Designing a minibinder against a Nocardia nuclear transport factor 2 family protein

This site posed a problem of mixed chemistry. Its strands and loops displayed aromatic and aliphatic side chains among acidic and basic ones, so a binder had to cover nonpolar surface while accommodating charged groups that are costly to remove from water. The target was a nuclear transport factor 2 family protein from Nocardia, and the starting design was a 76-residue minibinder that met it with two helices and the loop between them.

Target sequence: MSDSIVGPTPRGQAKAARPRRFPLDFADFQAINALVLRYAAAVDAGDFDQVGELFADAELTMPSADQPIRSNSAVVTAVFRRAVRIYPDTGTPKTRHLVTNFACTPIGSDWAQATSAILVSQSTEDFPLQVIACASYEDSFVRVEGQWRFARRRISLDQVGDTSHHLNP

Starting binder sequence: SKEERKMKELEKLAKLALRKAKDFKAQLEDLVDEVKDGDYGGNVEAAIKALKKILNDNIEPFEYALWQAEKILKED

In silico complex, binder last:
Amino acid sequence: MSDSIVGPTPRGQAKAARPRRFPLDFADFQAINALVLRYAAAVDAGDFDQVGELFADAELTMPSADQPIRSNSAVVTAVFRRAVRIYPDTGTPKTRHLVTNFACTPIGSDWAQATSAILVSQSTEDFPLQVIACASYEDSFVRVEGQWRFARRRISLDQVGDTSHHLNP
Amino acid sequence: SKEERKMKELEKLAKLALRKAKDFKAQLEDLVDEVKDGDYGGNVEAAIKALKKILNDNIEPFEYALWQAEKILKED
């Protein structure tokens, strides 16, 4: 006779005892985080060609867009250049994209997903330093030939302040 | 040639998809072992949630491969 009634095993504790099958090592985490930070730096520098290159092999969904942009760096560059106001004195939008709450999860040996919360601040001559938006990124990354790249990004605007100095109508 | 370049790109894409299939299989094998080992303690809802997560997590990598294949076909 077998005793089939055994008290429940705490699921999380039993799971935590097993090695992760697809751990992200520090170099992988660093490479993925660097992609997210490169986007923020490129937008704040007004370097929309760099933004296009970051998503050259990715699916990018802009806030409120019905359709994503798939593997088209030129269209990505054009969309950002049309949407983002550039101030002639600096050649930049005068913004700072602050990437926060970055969480990254491996899905497999060559695939990872991440979420981020973003605060966008801006200061211009007639516009005191203030937060103009809170956004969320839902990101996926693929490793190809040893190099991590964006595979997907979905940008959502969670809270909108005064973007009139940042975004063209 | 253009065709030779596209075939090399396809080989790389197929290898990526194969790696994803192996990762997916391994994740399912882990779940089978977890169920057999009693890790869920009879909590069927938790075990089903784990299966759904594995299935859903692995949709995107294969969808990525599909539209990358379409891109290769359309390249100059």

The binder's first helix ran past the target's Arg18, Arg21, Phe22 and the segment from Ile107 to Trp111. Its second helix lay across the target's Trp111 and Val142 and reached the region around the target's Asp57 and Ser71. All structures and effects on binding described here came from computational prediction, not from laboratory measurement. In each trial, a script mutated the best design so far, called the parent, and the variant was compared with it.

Trial 1. The predicted outcome of P61V with Y64K was a large loss of binding. In the parent's second helix, Pro61 rested against the target's Trp111, while Tyr64 covered the target's Trp111, Val142 and Ala151 and hydrogen-bonded to the backbone of its Asp57. The variant could not be placed reliably on the target. Putting a charge where a ring had covered nonpolar surface was a plausible cause, although the two mutations were not separated.

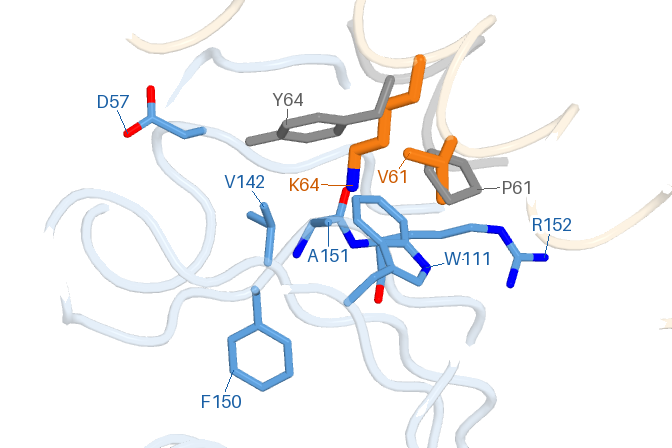
Y64K and P61V are overlaid on the parent's pose, with old side chains in gray, new ones in orange and target residues, including Asp57, Trp111, Val142 and Ala151, in blue. Each close-up shows one of several predicted models, with close polar atoms joined by dashes; the discussion ignores those that don't recur across predictions.

Trial 2. In terms of predicted binding, D23Q with P61N made the binder far inferior to the parent. Asp23, in the first helix, had fitted against the target's Phe22 and Gly108 and hydrogen-bonded to the backbone and side chain of its Ser109. Again, no dependable binding arrangement emerged. Glutamine may have been too long for that loop, but both trials so far had also replaced the binder's Pro61, which remained an equally reasonable suspect.

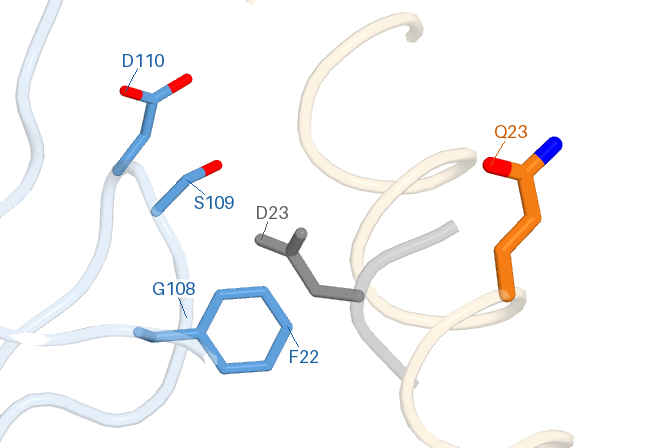
D23Q is overlaid on the parent's pose beside the target's Phe22, Gly108, Ser109 and Asp110.

Trial 3. Introducing D39L and W67T lowered the computed binding. Asp39, in the binder's loop, had formed a salt bridge with the target's Arg18, whereas leucine found no lasting partner. In the second helix, Trp67 had lain against the target's Ala58, Glu59 and Arg70, but the much smaller threonine only grazed Glu59. A new contact between the binder's Glu60 and the target's Arg152 apparently did not compensate.

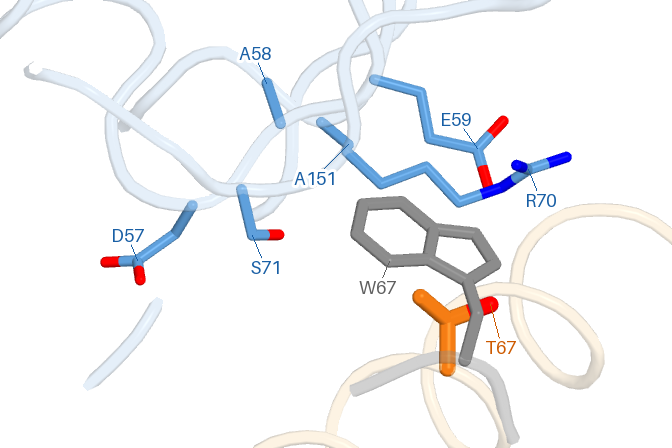
W67T is shown with the target's Ala58, Glu59, Arg70 and their neighbors.

Trial 4. Relative to the parent, D39Y was predicted to be roughly neutral for binding. The binder's loop exchanged its salt bridge to the target's Arg18 for a tyrosine contact with the target's Lys15. This tolerance suggested that W67T had been the costlier mutation in trial 3, though tyrosine might have compensated in a way that leucine could not. With no clear gain, Asp39 stayed.

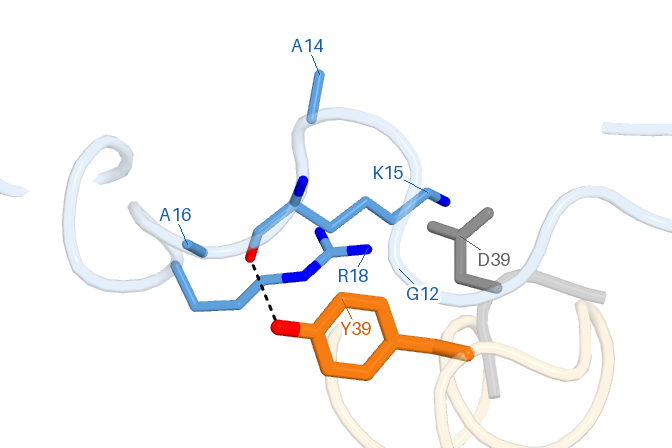
D39Y is shown near the target's Lys15, Ala16 and Arg18.

Trial 5. Once A26I was introduced, the modelled interaction persisted at about the same strength. Ala26, in the first helix, had touched the target's Arg21, and the larger isoleucine leaned on the neighboring Phe22 instead. Meanwhile, the binder's Lys20 lost contact with the target's Trp111. The added bulk seemed to redistribute packing without improving it, and the mutation was not kept.

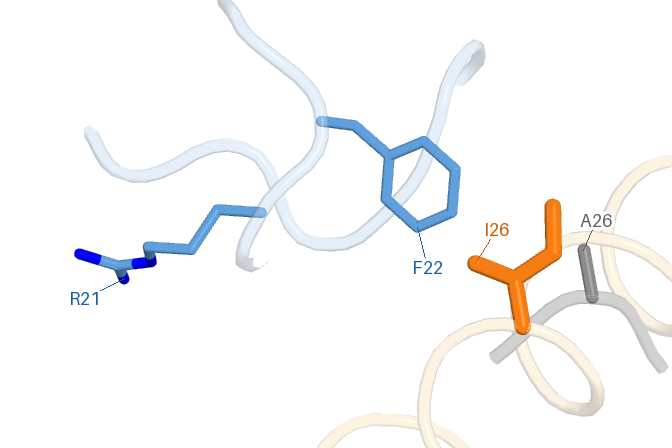
A26I is shown beside the target's Arg21 and Phe22.

Trial 6. Set against the parent, D30K came out worse in predicted binding. Asp30, in the first helix, had formed a salt bridge with the target's Arg21, while lysine made no stable contact, probably because it faced a charge of the same sign. The effect spread along the helix: the binder's Asp23, Ala26 and Asp37 lost contacts with the target's Phe22, Arg21 and Arg18, respectively. The starting design remained the parent.

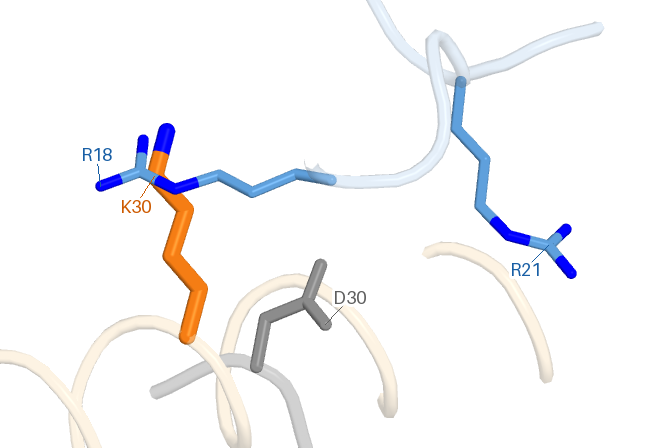
D30K is shown with the target's Arg18 and Arg21.

Trial 7. The computed outcome of Q27M with Q68M was a gain in binding. Met27, in the first helix, kept glutamine's contact with the target's Phe22 but gave up its hydrogen bond to the backbone of the target's Ile107. Met68, in the second, rested against the target's Asp57, replacing hydrogen bonds to that residue's backbone and to the target's Ser71. The binder's Glu60 also drew away from the target's Trp111. Interface hydrogen bonds must repay the cost of shedding water, so flexible nonpolar side chains may have offered the better trade. Neither mutation could be credited alone, and both were carried forward.

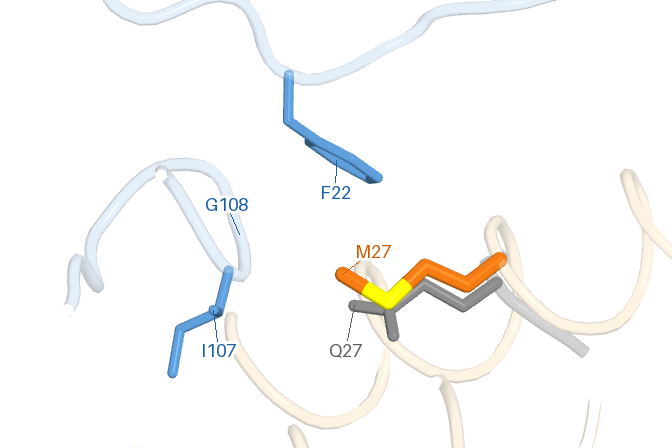
Q27M is shown with the target's Phe22, Ile107 and Gly108.

Trial 8. As far as modelled binding went, D33A left the binder inferior to its new parent. Asp33, in the first helix, had only brushed the target's Arg18, and Ala33 gained a backbone hydrogen bond with it. The binder's Glu60 also regained the target's Trp111. However, the binder's Lys20 lost a hydrogen bond to the backbone of the target's Ile107, and the binder's Lys71 lost its salt bridge to the target's Asp57. These distant losses may have outweighed the gains.

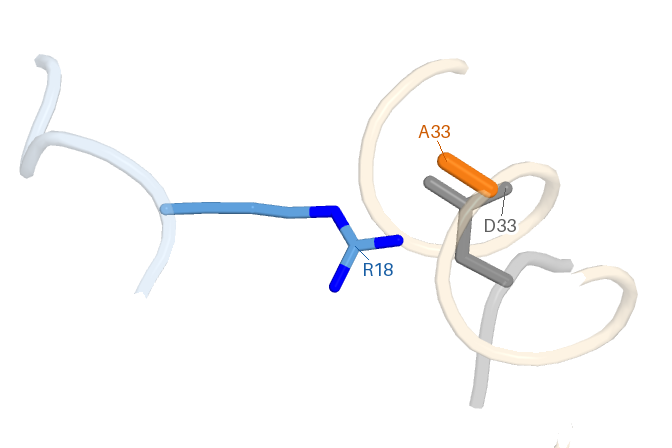
D33A is shown beside the target's Arg18.

Trial 9. Introducing R19W was predicted to lower binding. Arg19, in the first helix, had formed a salt bridge with the target's Asp110, which tryptophan scarcely reached. Although the binder's Glu60 again settled against the target's Trp111, a neutral ring seemed a poor substitute for a positive charge opposite this acidic loop residue.

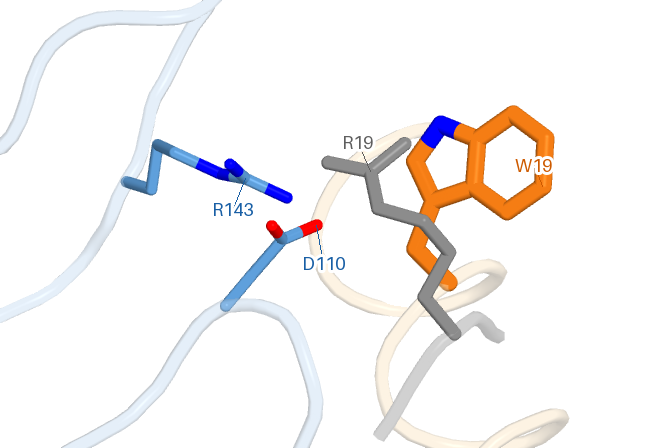
R19W is shown with the target's Asp110 and Arg143.

Trial 10. The pair D33E and D37E was likely neutral for binding, according to the prediction. Glu33 skimmed the target's Arg18 much as aspartate had, while position 37, at the end of the first helix, went from a salt bridge with Arg18 to a marginal contact. Keeping negative charge in this area may have mattered more than that exact pairing. Neither mutation was adopted.

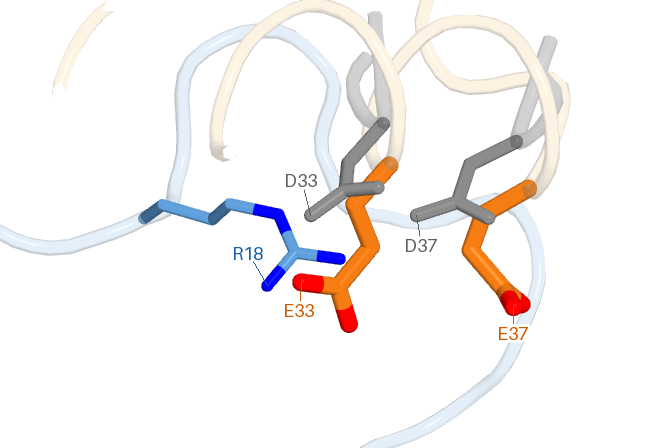
D33E and D37E are shown near the target's Arg18.

Trial 11. Once W67R was introduced, the predicted interaction strengthened. Tryptophan had simply lain against the target's Ala58, Glu59 and Arg70. Arginine kept the packing with Glu59 and Arg70, added a salt bridge to Glu59, and hydrogen-bonded to the target's Ser71 and the backbones of its Asp57 and Ala151. Among other shifts, the binder's Lys71 gained a hydrogen bond to the target's Ala56 backbone, while the binder's Glu60 and Tyr64 lost theirs to the target's Gln113 and Asp57. Arginine probably suited this polar patch by combining the reach that threonine lacked with a positive, hydrogen-donating tip. This variant became the parent.

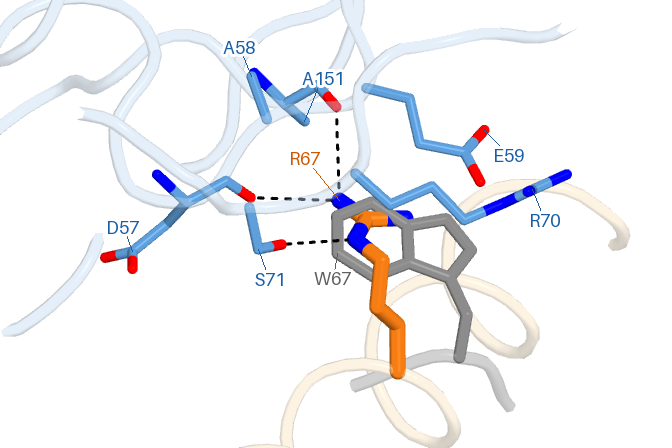
W67R is shown among the target's Asp57, Ala58, Glu59, Arg70, Ser71 and Ala151.

Trial 12. Compared with the parent, E9K came out far worse in computed binding. Glu9, early in the first helix, had no persistent contact with the target, yet the variant could not be positioned with any certainty. The contacts did not explain this result. Reversing the charge might have disturbed the binder's own helix or its overall electrostatics.

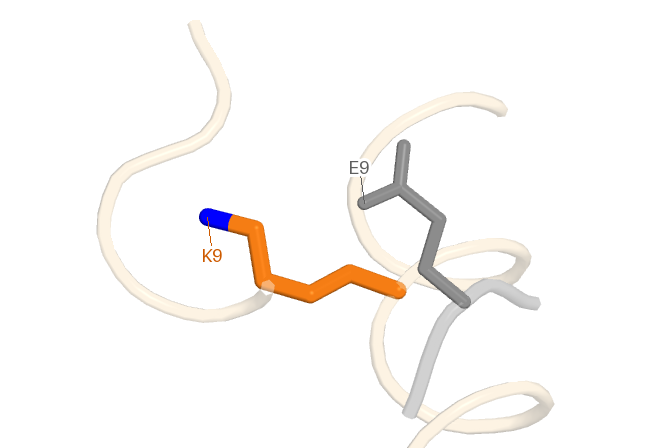
E9K is overlaid on the parent's pose, with no target residue close enough to be drawn.

Trial 13. The outcome predicted for M27V was a large loss of binding. Both methionine and valine touched the target's Phe22, so the contacts alone gave no explanation. Valine is shorter, branches next to the backbone and is less favorable in helices, any of which could have spoiled the fit of the first helix.

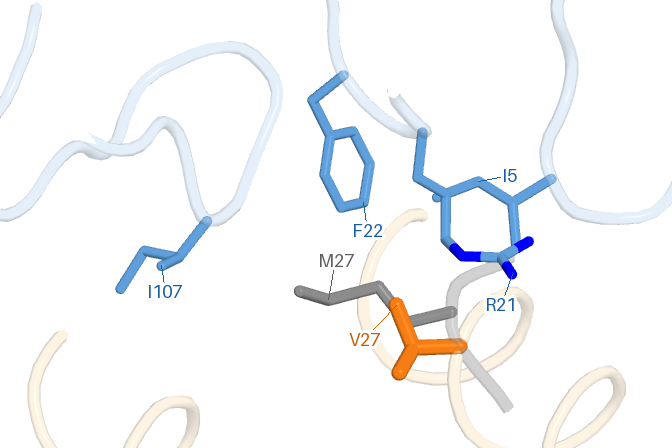
M27V is shown with the target's Ile5, Arg21, Phe22 and Ile107.

Trial 14. In terms of expected binding, E34A made the binder inferior to the parent. Glu34, in the first helix, had lain along the target's Arg18, which alanine hardly touched, and the binder's Asp23 also lost its packing against the target's Ser109. A long side chain, perhaps helped by its negative charge, seemed useful for holding that arginine.

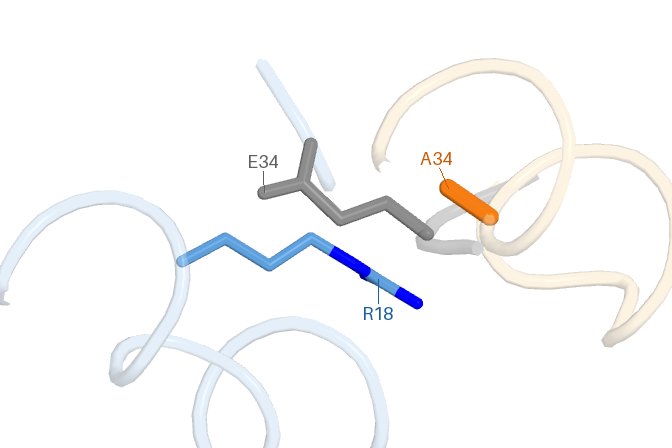
E34A is shown beside the target's Arg18.

Trial 15. Introducing D23S and D57N sharply lowered the modelled binding. Ser23 lacked aspartate's hydrogen bonds to the target's Ser109 and made only glancing contact with its Phe22, Ile107 and Gly108. In the binder's second helix, Asn57 touched the target's Ile107 as aspartate had. Elsewhere, the binder's Ala26 left the target's Arg21, and the binder's Glu60 regained the target's Trp111. The contacts pointed toward position 23, but each mutation removed a negative charge and neither was tested alone.

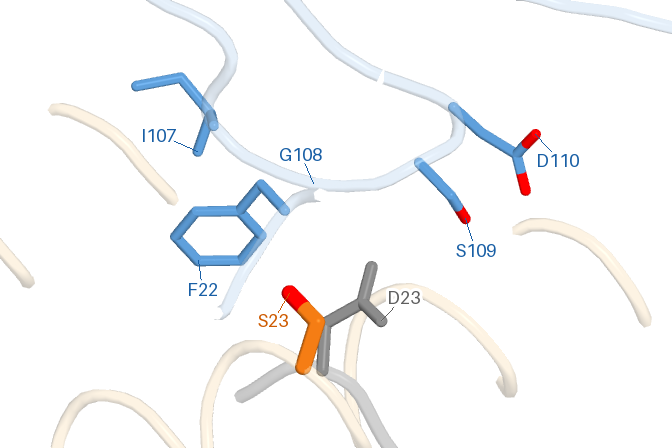
D23S is shown with the target's Phe22 and the segment from Ile107 to Asp110.

Trial 16. Relative to the parent, R19Y with E34K was predicted to be highly detrimental to binding. Tyr19 lost arginine's salt bridge and close packing with the target's Asp110, and the binder's Leu16 parted from that residue too. Lys34 still lay against the target's Arg18, but now brought a like charge to it. Both mutations plausibly contributed, given trials 9 and 14, though their shares were unknown.

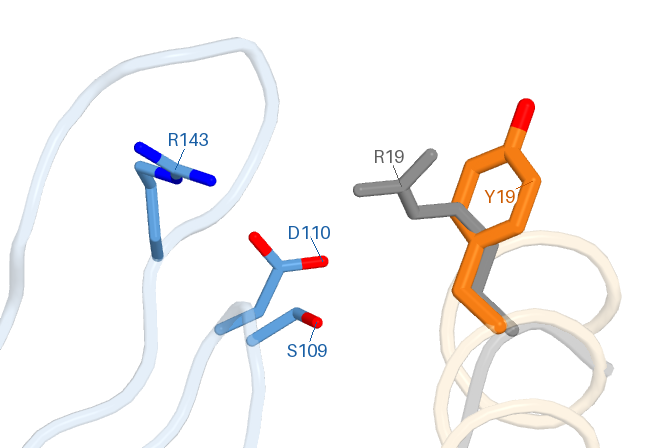
R19Y is shown with the target's Ser109, Asp110 and Arg143.

Trial 17. With K20F in place, the computed interaction grew stronger. Lys20, in the first helix, had touched the target's Trp111 and hydrogen-bonded to the backbone of its Ile107. Phenylalanine gave up that bond but nestled against the target's Asp110, Trp111 and Val142, and the binder's Glu60 recovered contacts with the target's Trp111 and Gln113. The binder's Asp23 lost packing with the target's Ser109 and came near the like charge of its Asp110. Better coverage of the nonpolar patch presumably outweighed these costs, and the mutation was kept.

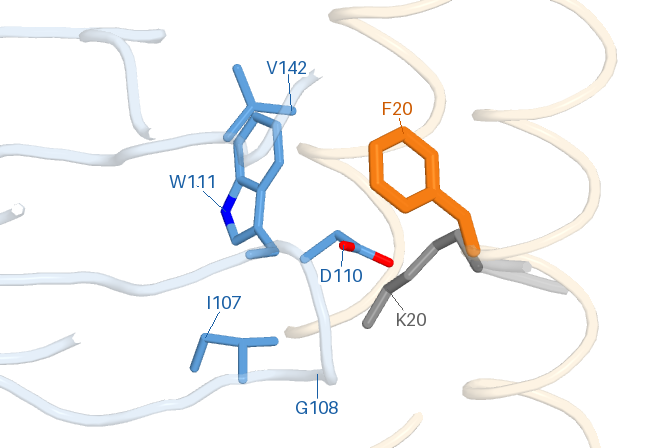
K20F is shown with the target's Ile107, Gly108, Asp110, Trp111 and Val142.

The best design overall came from trial 17 and carried K20F, Q27M, W67R and Q68M. It was predicted to bind far better than the starting design, and its interface was modelled with confidence.

Final binder sequence: SKEERKMKELEKLAKLALRFAKDFKAMLEDLVDEVKDGDYGGNVEAAIKALKKILNDNIEPFEYALRMAEKILKED

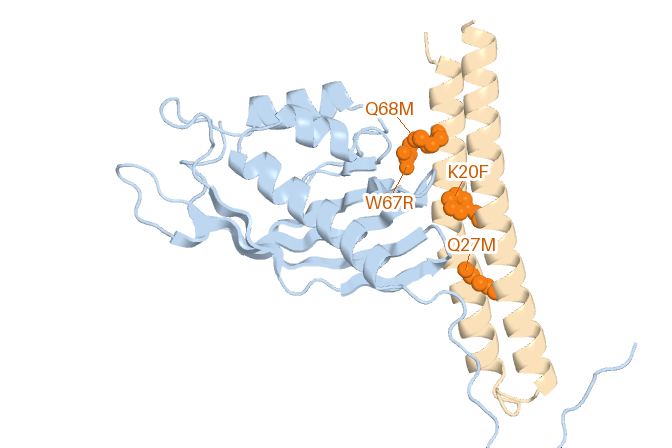
The whole final complex is shown with the target in pale blue, the binder in pale orange and the side chains that differ from the start as orange spheres.

The predictions favored a binder that covered the target's Trp111 and Val142 with nonpolar and aromatic side chains, here Leu16, Phe20, Pro61 and Tyr64, although the evidence for Pro61 and Tyr64 came from paired mutations and Leu16 was never varied. Against the target's Phe22, they preferred flexible methionine to valine at binder position 27, while Met68 was supported only as its companion. At binder position 67, they favored a long, positive hydrogen-bond donor able to reach the target's Glu59 and the nearby backbone.

Around that core, the predictions favored complementary polar groups: the binder's Arg19 opposite the target's Asp110, Asp23 at the target's Ser109 loop, Asp30 opposite the target's Arg21, and an acidic cluster including Glu34 near the target's Arg18. Binder positions 26, 33, 37 and 39 tolerated some substitutions, though alanine at 33 was disfavored. The changes to avoid in the binder were positive charges facing the target's Arg18 and Arg21, aromatic rings in place of Arg19, shortened side chains at positions 27 and 34 and probably at 23 and 67, and charge reversal at Glu9, even though that residue made no steady contact with the target.